The target is an HPt domain-containing protein from Rhodobacterales, and the sequence used here may be one domain of a longer chain. HPt domains are small helical proteins that relay phosphoryl groups in bacterial signaling.

Target sequence: MAPVERPAMNTAQIETLCCDLGPNAAEDVVCRAMEELAQRLCIIQRQASAGPQEDMHKGLKALAAIADQIGLCTLSRVAHDVMTCIEYGDRVAEAATLARLTRTGERSLTELWDISAFSL

The site lies on helices, in two stretches of the chain. One runs from D28 to Q45 and includes C31, R32, M34, E35, A38, Q39 and C42; the other runs from E106 to S116 and includes L109, T110, W113 and D114. It is a mixed surface. W113 offers a broad aromatic face, M34, A38 and L109 add greasy patches, and the acids D28, E35 and D114 sit among them, with the basic R46 close by.

The binder is a nanobody, numbered here sequentially along its chain rather than by an antibody scheme.

Starting nanobody: QVQLQESGGGLVQPGGSLRLSCAASGFDVRTKVVGWFRQAPGKEREFVAASAAMVGRTNYADSVKGRFTISTDNAKNTVYLQMNSLNSGDTAVYYCAAGRLLNLRGFRNQDRLYWGQGTQVTVSS

Predicted structure:
């Protein structure tokens, strides 16, 4: 099985949000992003089981954009890798990279959950 | 529309067990914190347990640790509370609640939660 990677997170980008918006507004942005990411990961997982590839590409693009907004660099990169596999029609690579996306997504959300600055 | 439906309450003897179910509709249980509160007659509603299934985190009130277990069945979109070693202090209406995907502290703010209608648990000899 592919090894578990530690997802890269740009905490400086989250700190910049706090400086630009104030801590309450930044928390709200991050919380909404977390909820949206979780929802999109669930939808993508269902789509992978049920098969409509066009809808999956749109969802992956949105997921990558949200990940970029809050500094989840590895998650964004893996989402783009899945999109590339879909575009090339490489179904074996697509399935493997979707599994990596799920693991990376869950790890990234866990790391955000554990950041105490947003929990206070 | 977020909806939560509890079931599984009833009358049980001290030392007995019950499993409560909370069937969710209108959202995927993995995208929120989902958990349980209870309210005994004449008392304030109190936190029992919560699960953030997407991030693999659970938390329990001290009074129920080791006796109660929260779990999630993603395929059924349902959260369970397994209650063992029940005593008279566990008699209450149990409410399922769902909140934003935040840590436990945010979940304990009852004003921000969606609620089920409650299910009665009575522990009586």
């Amino acid at each position: 099985m592919a090894p578990v990677e530690r997802p890269a997170m740009n905490t400086a980008q989250i700190e910049t949000l706090c400086c630009d918006l104030g801590p309450n507004a930044a928390e709200d942005v991050v919380c909404r992003a977390m909820e949206e990411l979780a929802q999109r990961l669930c939808i993508i997982q269902r789509q992978a089981s049920a098969g409509p590839q066009e809808d999956m590409h749109k969802g992956l693009k949105a997921l990558a954009a949200i990940a970029d907004q809050i500094g989840l660099c590895t998650l964004s990169r893996v989402a783009h890798d899945v999109m590339t596999c879909i575009e090339y029609g490489d179904r074996v690579a697509e399935a493997a990279t979707l599994a990596r996306l799920t693991r990376t997504g869950e790890r990234s959300l866990t790391e955000l959950w554990d950041i105490s600055a947003f929990s206070l | 529309q977020v909806q939560l439906q509890e079931s599984g309450g009833g009358l049980v003897q001290p030392g007995g067990s019950l499993r409560l179910s909370c069937a969710a509709s209108g959202f995927d249980v993995r995208t929120k914190v989902v958990g349980w509160f209870r309210q005994a007659p004449g008392k304030e509603r109190e936190f029992v347990a919560a699960s953030a299934a997407m991030v693999g985190r659970t938390n329990y009130a001290d009074s129920v640790k080791g006796r109660f277990t929260i779990s999630t069945d993603n395929a059924k979109n349902t959260v369970y509370l397994q209650m063992n070693s029940l005593n008279s202090g566990d008699t209450a209406v149990y409410y399922c609640a769902a909140g934003r995907l935040l840590n436990l502290r945010g979940f304990r703010n009852q004003d921000r939660l969606y609620w089920g209608q409650g299910t009665q648990v009575t522990v009586s000899s």

All three of its binding loops touched the target. In CDR1, D28 paired with the target's R46, R30 and T31 lay along C42, A38 and Q39, and V33 met W113. In CDR2, A52, M54 and V55 covered W113, L109 and their neighbors, while R57 formed a salt bridge with D114. In CDR3, R100 bridged to the target's D28 and E35, the backbone of L101 hydrogen-bonded to E35, and L102 rested on C31. The structures and the binding effects described here are all computational inferences, not observations. Each candidate below is compared with the incumbent, the best design so far.

The first candidate carried two changes, T to W at position 31 in CDR1 and R to L at position 105 in CDR3. Together they were computed to be strongly unfavorable. T31 had been a small side chain lying against the target's A38 and Q39, whereas R105 had no steady contact to lose. The model could not place the new interface with confidence, so the contacts of W31 and L105 are unknown. The bulk of tryptophan may have been too much for a spot that held threonine, but the pair was not separated.

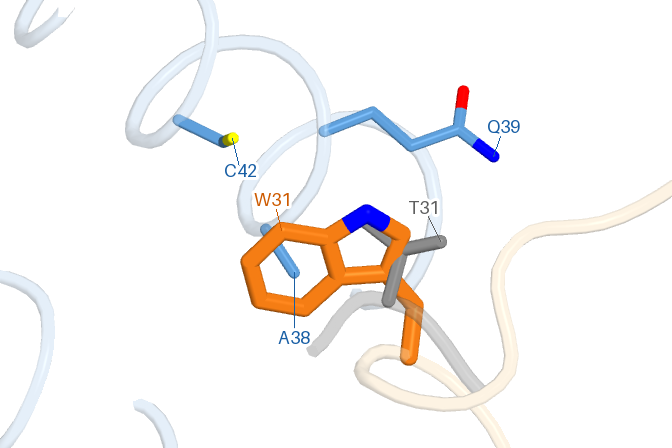
T to W at position 31, with the old side chain in gray, the new one in orange and the target's A38, Q39 and C42 in blue. Dashes in these pictures mark polar contacts in a single prediction; the text follows the consensus of the predictions, so the two can differ.

Another candidate paired V to L at position 33 in CDR1 with R to G at position 105 in CDR3. This combination was computed to be unfavorable, though not drastically so. V33 had rested on the target's W113, and L33 only grazed it. Position 105 touched nothing steadily before or after. Leucine is as greasy as valine, so its different shape is the likelier issue at 33, although a glycine in CDR3 could also have mattered by loosening the loop.

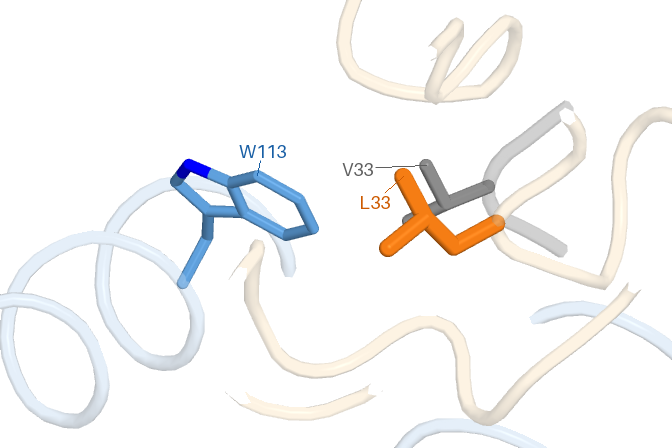
V to L at position 33, shown with the target's W113.

A single change came next, D to G at position 28 in CDR1. It was computed to be strongly unfavorable. The aspartate had touched the target's C42 and formed a salt bridge with R46. Glycine has no side chain with which to do either, and the loss of that charge pair probably contributed. The predicted pose was too uncertain to show what replaced it.

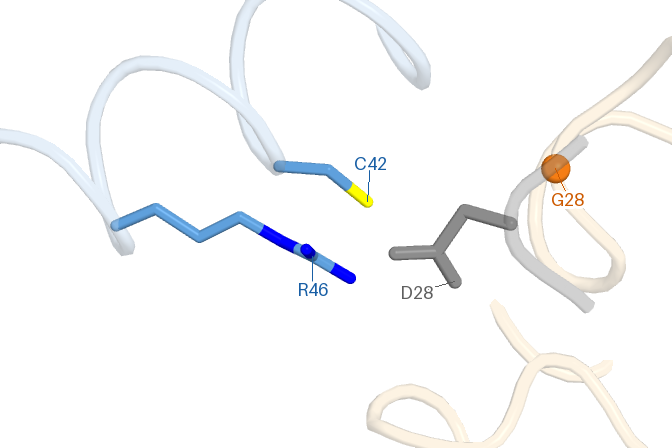
D to G at position 28, shown with the target's C42 and R46.

In CDR2, A to E at position 52 was tried alone. The computed effect was strongly unfavorable. A52 had been a small, nonpolar contact for the target's W113. Glutamate is larger and negatively charged, and it probably suits that aromatic neighbor poorly. With no trustworthy pose for the variant, this remains an inference from the old contact.

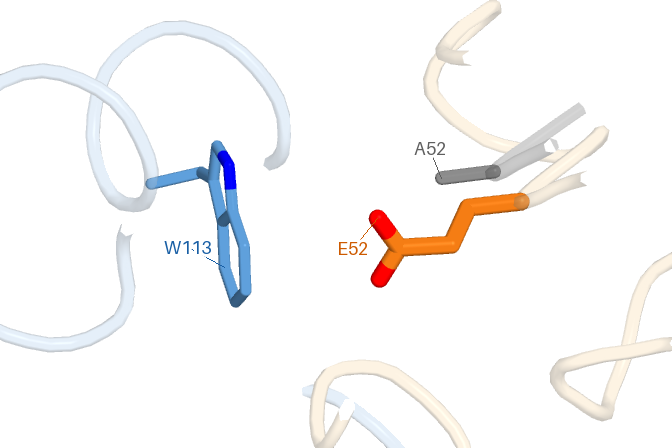
A to E at position 52, shown with the target's W113.

Two loops changed in the following candidate, with D to V at position 28 in CDR1 and L to K at position 101 in CDR3. The pair was computed to be strongly unfavorable. V28 could not keep the salt bridge that D28 had made to the target's R46, which may be part of the cause. L101 had held E35 through its backbone, a bond that does not depend directly on the side chain. The model gave no reliable placement, and the two effects cannot be told apart here.

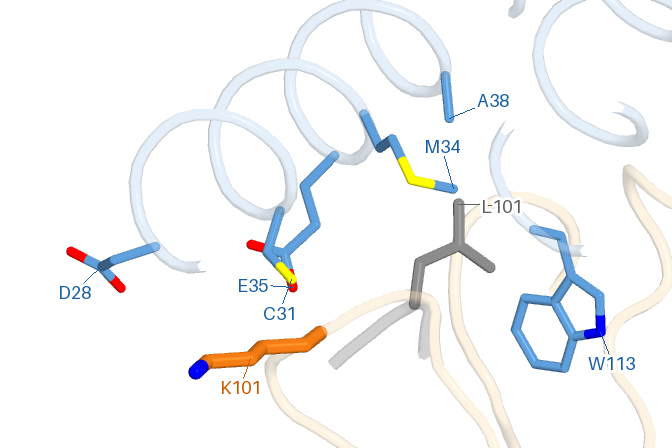
L to K at position 101, with the variant laid onto the earlier design's pose, near the target's D28, C31, M34, E35, A38 and W113.

R to N at position 57 in CDR2 was then combined with R to W at position 105 in CDR3. Again the outcome was computed to be strongly unfavorable. R57 had done two jobs, lying against the target's W113 and pairing with the acid D114. Asparagine is shorter and uncharged, so it could not have kept the salt bridge. W105 put a large aromatic group where the arginine had made no steady contact, and its share of the result is unknown, as is the new pose.

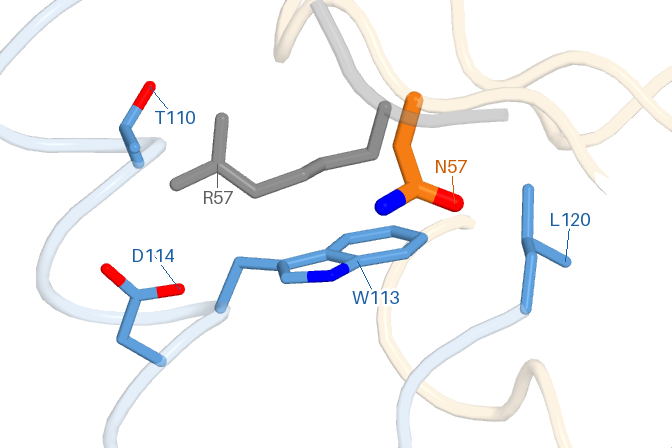
R to N at position 57, shown with the target's T110, W113, D114 and L120.

The next candidate held R to Y at position 57 and L to M at position 101. It, too, was computed to be strongly unfavorable. Tyrosine is aromatic and might in principle have suited W113, but it carries no positive charge for D114, which is one plausible reason for the loss. M101 was a mild replacement for a residue whose listed contact was a backbone hydrogen bond to the target's E35. No dependable pose emerged to show how either side chain sat.

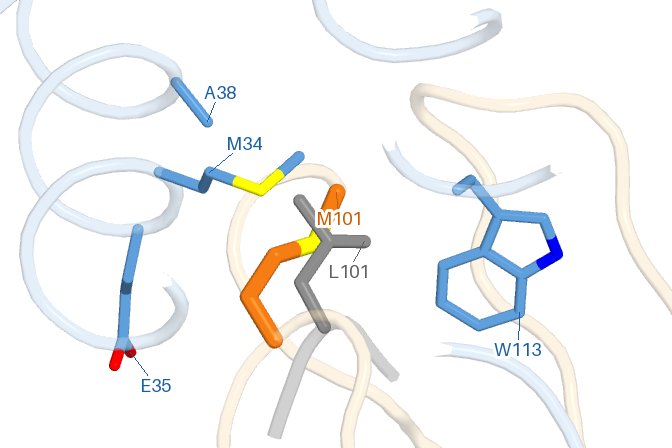
L to M at position 101, shown with the target's M34, E35, A38 and W113.

Two CDR3 arginines were replaced next, R to L at position 100 and R to F at position 105. The computed result was strongly unfavorable. R100 had been in salt bridges with the target's D28 and E35 and had also lain against C31. Leucine could still touch a greasy neighbor but could not answer two acids, which probably hurt. F105 changed a position without steady contacts, and the interface could not be modeled confidently.

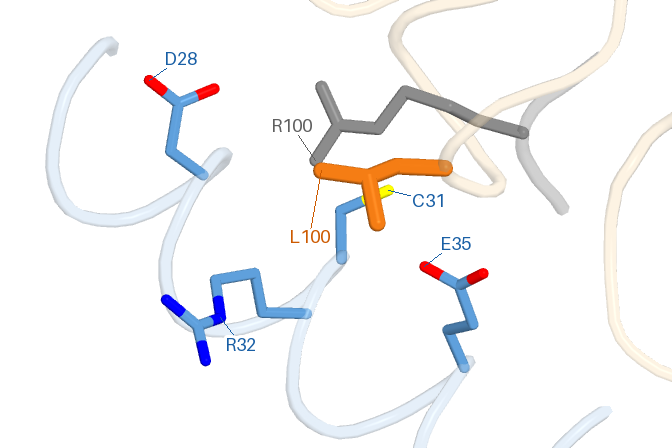
R to L at position 100, shown with the target's D28, C31, R32 and E35.

L to R at position 104 in CDR3 was a single change. It was computed to be favorable, so R104 was carried forward into a new incumbent. L104 had only brushed the target's W113. R104 formed a salt bridge with E27, lay against F118 and hydrogen-bonded through its side chain to the backbone of S116. An acid within reach of a new positive charge is the likely source of the gain. Nearby, L102 now met W113 and F118, while V33 moved from W113 to L120.

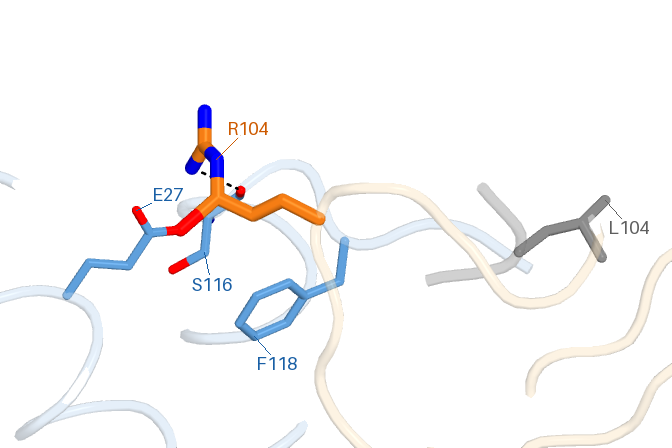
L to R at position 104, with the old binder laid onto the new pose, near the target's E27, S116 and F118.

From that incumbent, M to R at position 54 in CDR2 was tried on its own. It was computed to be strongly unfavorable. M54 had sat on the target's A38 and L109, a greasy patch that suits a flexible, nonpolar side chain. Arginine would bring a charge there, and the mismatch in polarity is a reasonable explanation. The variant's own contacts could not be read, since its pose was not reliable.

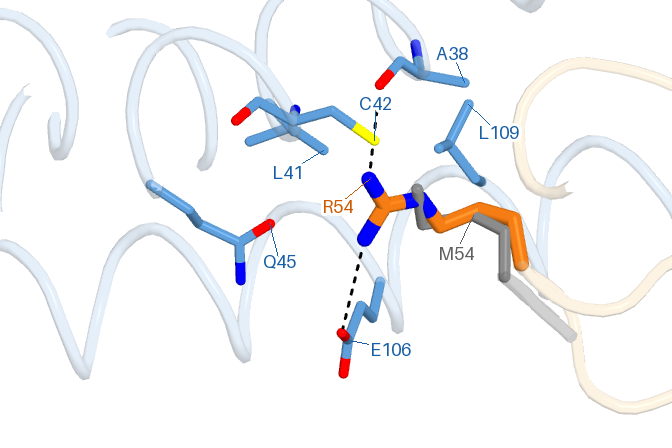
M to R at position 54, shown with the target's A38, L41, C42, Q45, E106 and L109.

Position 28 came up again, this time as D to E. The change was computed to be unfavorable, by a moderate margin. E28 kept the salt bridge to the target's R46 but lost the contact with C42. Elsewhere the binder's K32 gained a salt bridge to E35 while R100 lost its own, and F107 came away from L120. The extra length of glutamate may have shifted the loop, so that preserving the charge was not enough.

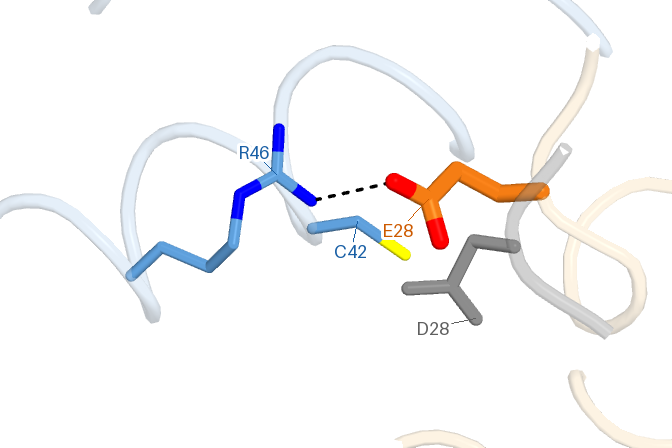
D to E at position 28, shown with the target's C42 and R46.

A CDR3 pair followed, L to G at position 102 and R to D at position 112. Together they were computed to be favorable, and both were carried forward. L102 had spread over the target's C31, M34, W113 and F118, and G102 only skimmed this area. Position 112 had no steady contact in either form. Meanwhile V33 regained W113, and A50 and A52 reached L120. Removing the bulky leucine may have let the other loops settle closer, but the share owed to R112D was never isolated.

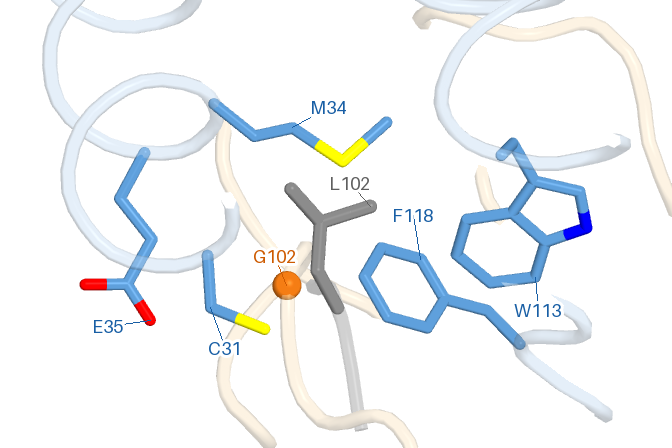
L to G at position 102, shown with the target's C31, M34, E35, W113 and F118.

On the new incumbent, R to P at position 100 was joined by L to F at position 101. The pair was computed to be about neutral, and the incumbent stood. P100 gave up the salt bridge to the target's E35 and scarcely met it. F101 kept the contacts L101 had with M34 and W113, and added E35, including a backbone hydrogen bond. The larger aromatic surface may have offset the lost charge pair, while V33 also lost W113.

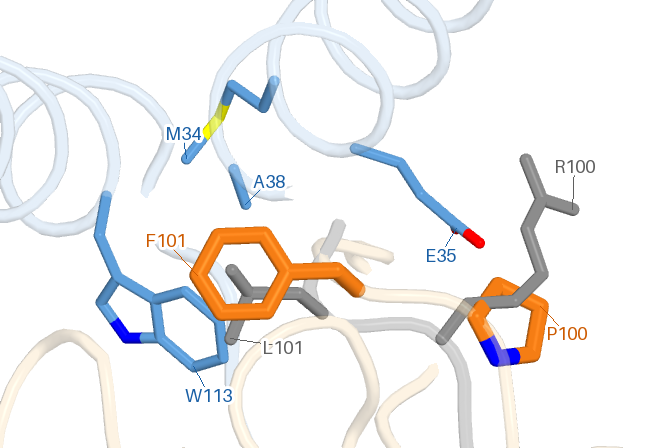
L to F at position 101 and R to P at position 100, shown with the target's M34, E35, A38 and W113.

L to D at position 101 was next, alone. It was computed to be strongly unfavorable. L101 had lain on the target's M34 and W113, and D101 instead sat beside E35, acid against acid. That repulsion is the probable fault, and R100 lost its salt bridge to the same E35. New contacts from R57 and R104 to W113 did not make up for it.

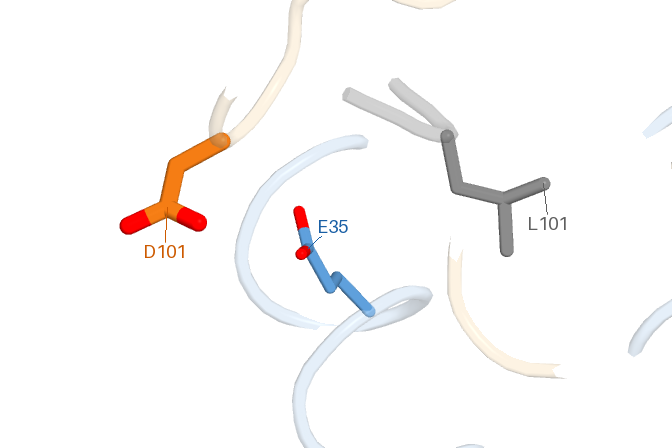
L to D at position 101, with the old binder laid onto the new pose, near the target's E35.

The same position then received L to K, now without a partner. The effect was computed to be strongly unfavorable. K101 no longer covered M34 and W113 and merely skirted C31 and E35, while M54 lost L109. Being close to an acid did not rescue the lysine, probably because a charged side chain is a poor substitute for a greasy one beside methionine and tryptophan.

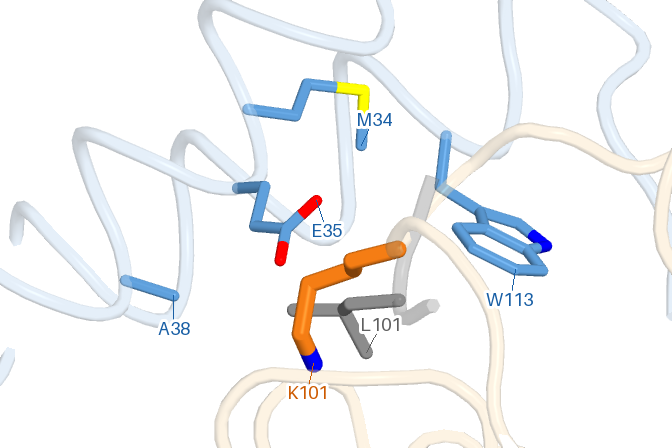
L to K at position 101, shown with the target's M34, E35, A38 and W113.

V to I at position 33 came together with D to E at position 111. The combination was computed to be favorable, and both changes were carried forward. V33 had touched the target's W113 and L120, and I33 settled on W113 alone. R57 and R104 also came to lie against W113, although A50 and A52 left L120 and R104 left E27. Isoleucine's slightly larger greasy surface may suit the tryptophan. Position 111 kept its charge and had no steady contact, so any contribution from it is unexplained.

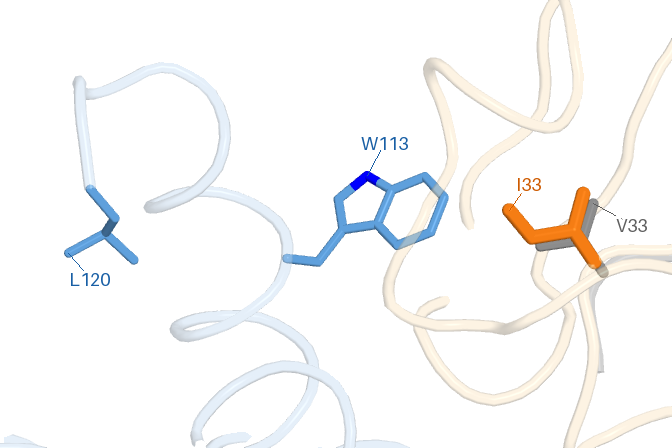
V to I at position 33, shown with the target's W113 and L120.

One candidate then combined R to K at position 57 with L to D at position 101. It was computed to be strongly unfavorable. K57 retained the positive charge that R57 had offered the target's D114, so charge loss is no explanation at that position. D101 replaced a leucine resting on W113, and the same change had already been computed as strongly unfavorable by itself, which makes it the likelier culprit. The pose was too uncertain to judge the lysine.

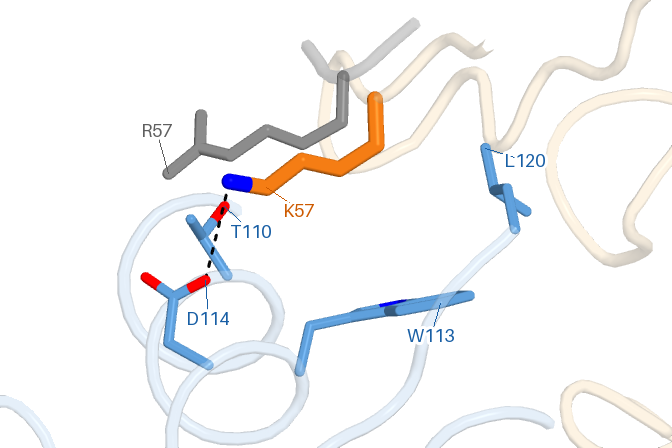
R to K at position 57, shown with the target's T110, W113, D114 and L120.

I to V at position 33 was tried with G to A at position 102. The two were computed to be about neutral, so the incumbent was kept. V33 touched L120 instead of W113, and R104 also lost W113. A102 added contacts with C31, M34, E35 and F118 and kept the backbone hydrogen bond to E35 that G102 had made. The small methyl group seems to have been tolerated, with gains and losses roughly balancing.

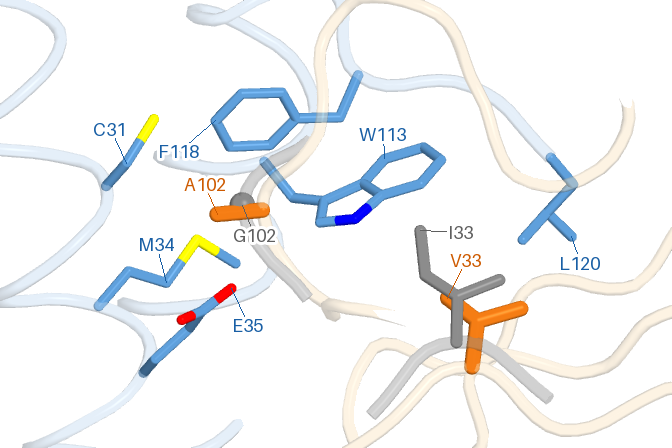
G to A at position 102 and I to V at position 33, shown with the target's C31, M34, E35, W113, F118 and L120.

The best design overall was therefore the incumbent carrying V33I, L102G, L104R, D111E and R112D. It was computed to be strongly favorable relative to the starting nanobody, with a confidently predicted interface.

Final nanobody: QVQLQESGGGLVQPGGSLRLSCAASGFDVRTKIVGWFRQAPGKEREFVAASAAMVGRTNYADSVKGRFTISTDNAKNTVYLQMNSLNSGDTAVYYCAAGRLGNRRGFRNQEDLYWGQGTQVTVSS

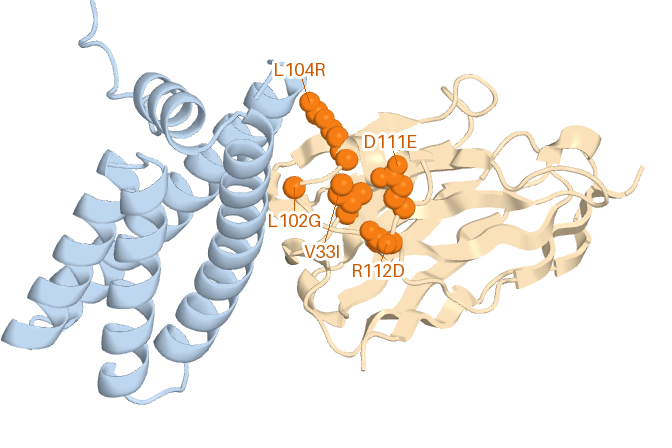
The whole final complex, with the target in pale blue, the binder in pale orange and the side chains that differ from the start as orange spheres.

What this target wants, as far as the predictions go, is a binder that covers W113 with nonpolar side chains and meets the acids around it with arginines. In the final model I33, A52, V55, R57, L101 and R104 all touched W113. Position 33 favored a compact branched residue, isoleucine or valine, over leucine, though always with a second change present. Position 52 favored something small and uncharged, and position 54 a greasy side chain over A38 and L109; the charged residue tried at each was strongly unfavorable.

Position 101 favored a nonpolar side chain. Aspartate and lysine each failed alone in the predictions, phenylalanine was tolerated alongside R100P, and methionine was tried only with R57Y. Position 102 favored very little side chain, with glycine and alanine computed to be similar in the combinations tested.

Among the charges, R57 facing D114 looks worth keeping, but every replacement there came with another change. R104 has the clearest support, having been favorable alone, though its partners moved from E27 to W113 and S116 in the final model. R100 pairs well with E35, yet the neutral result with proline suggests it is not indispensable. At position 28 the predictions favored aspartate over glycine and even glutamate, although it held no steady contact in the final model. T31 is best left small until tryptophan has been tested there alone. Changes at 105 never appeared by themselves, so they support no firm rule. Above all, the predictions advise against placing an acid near E35 or a charge on the greasy patches.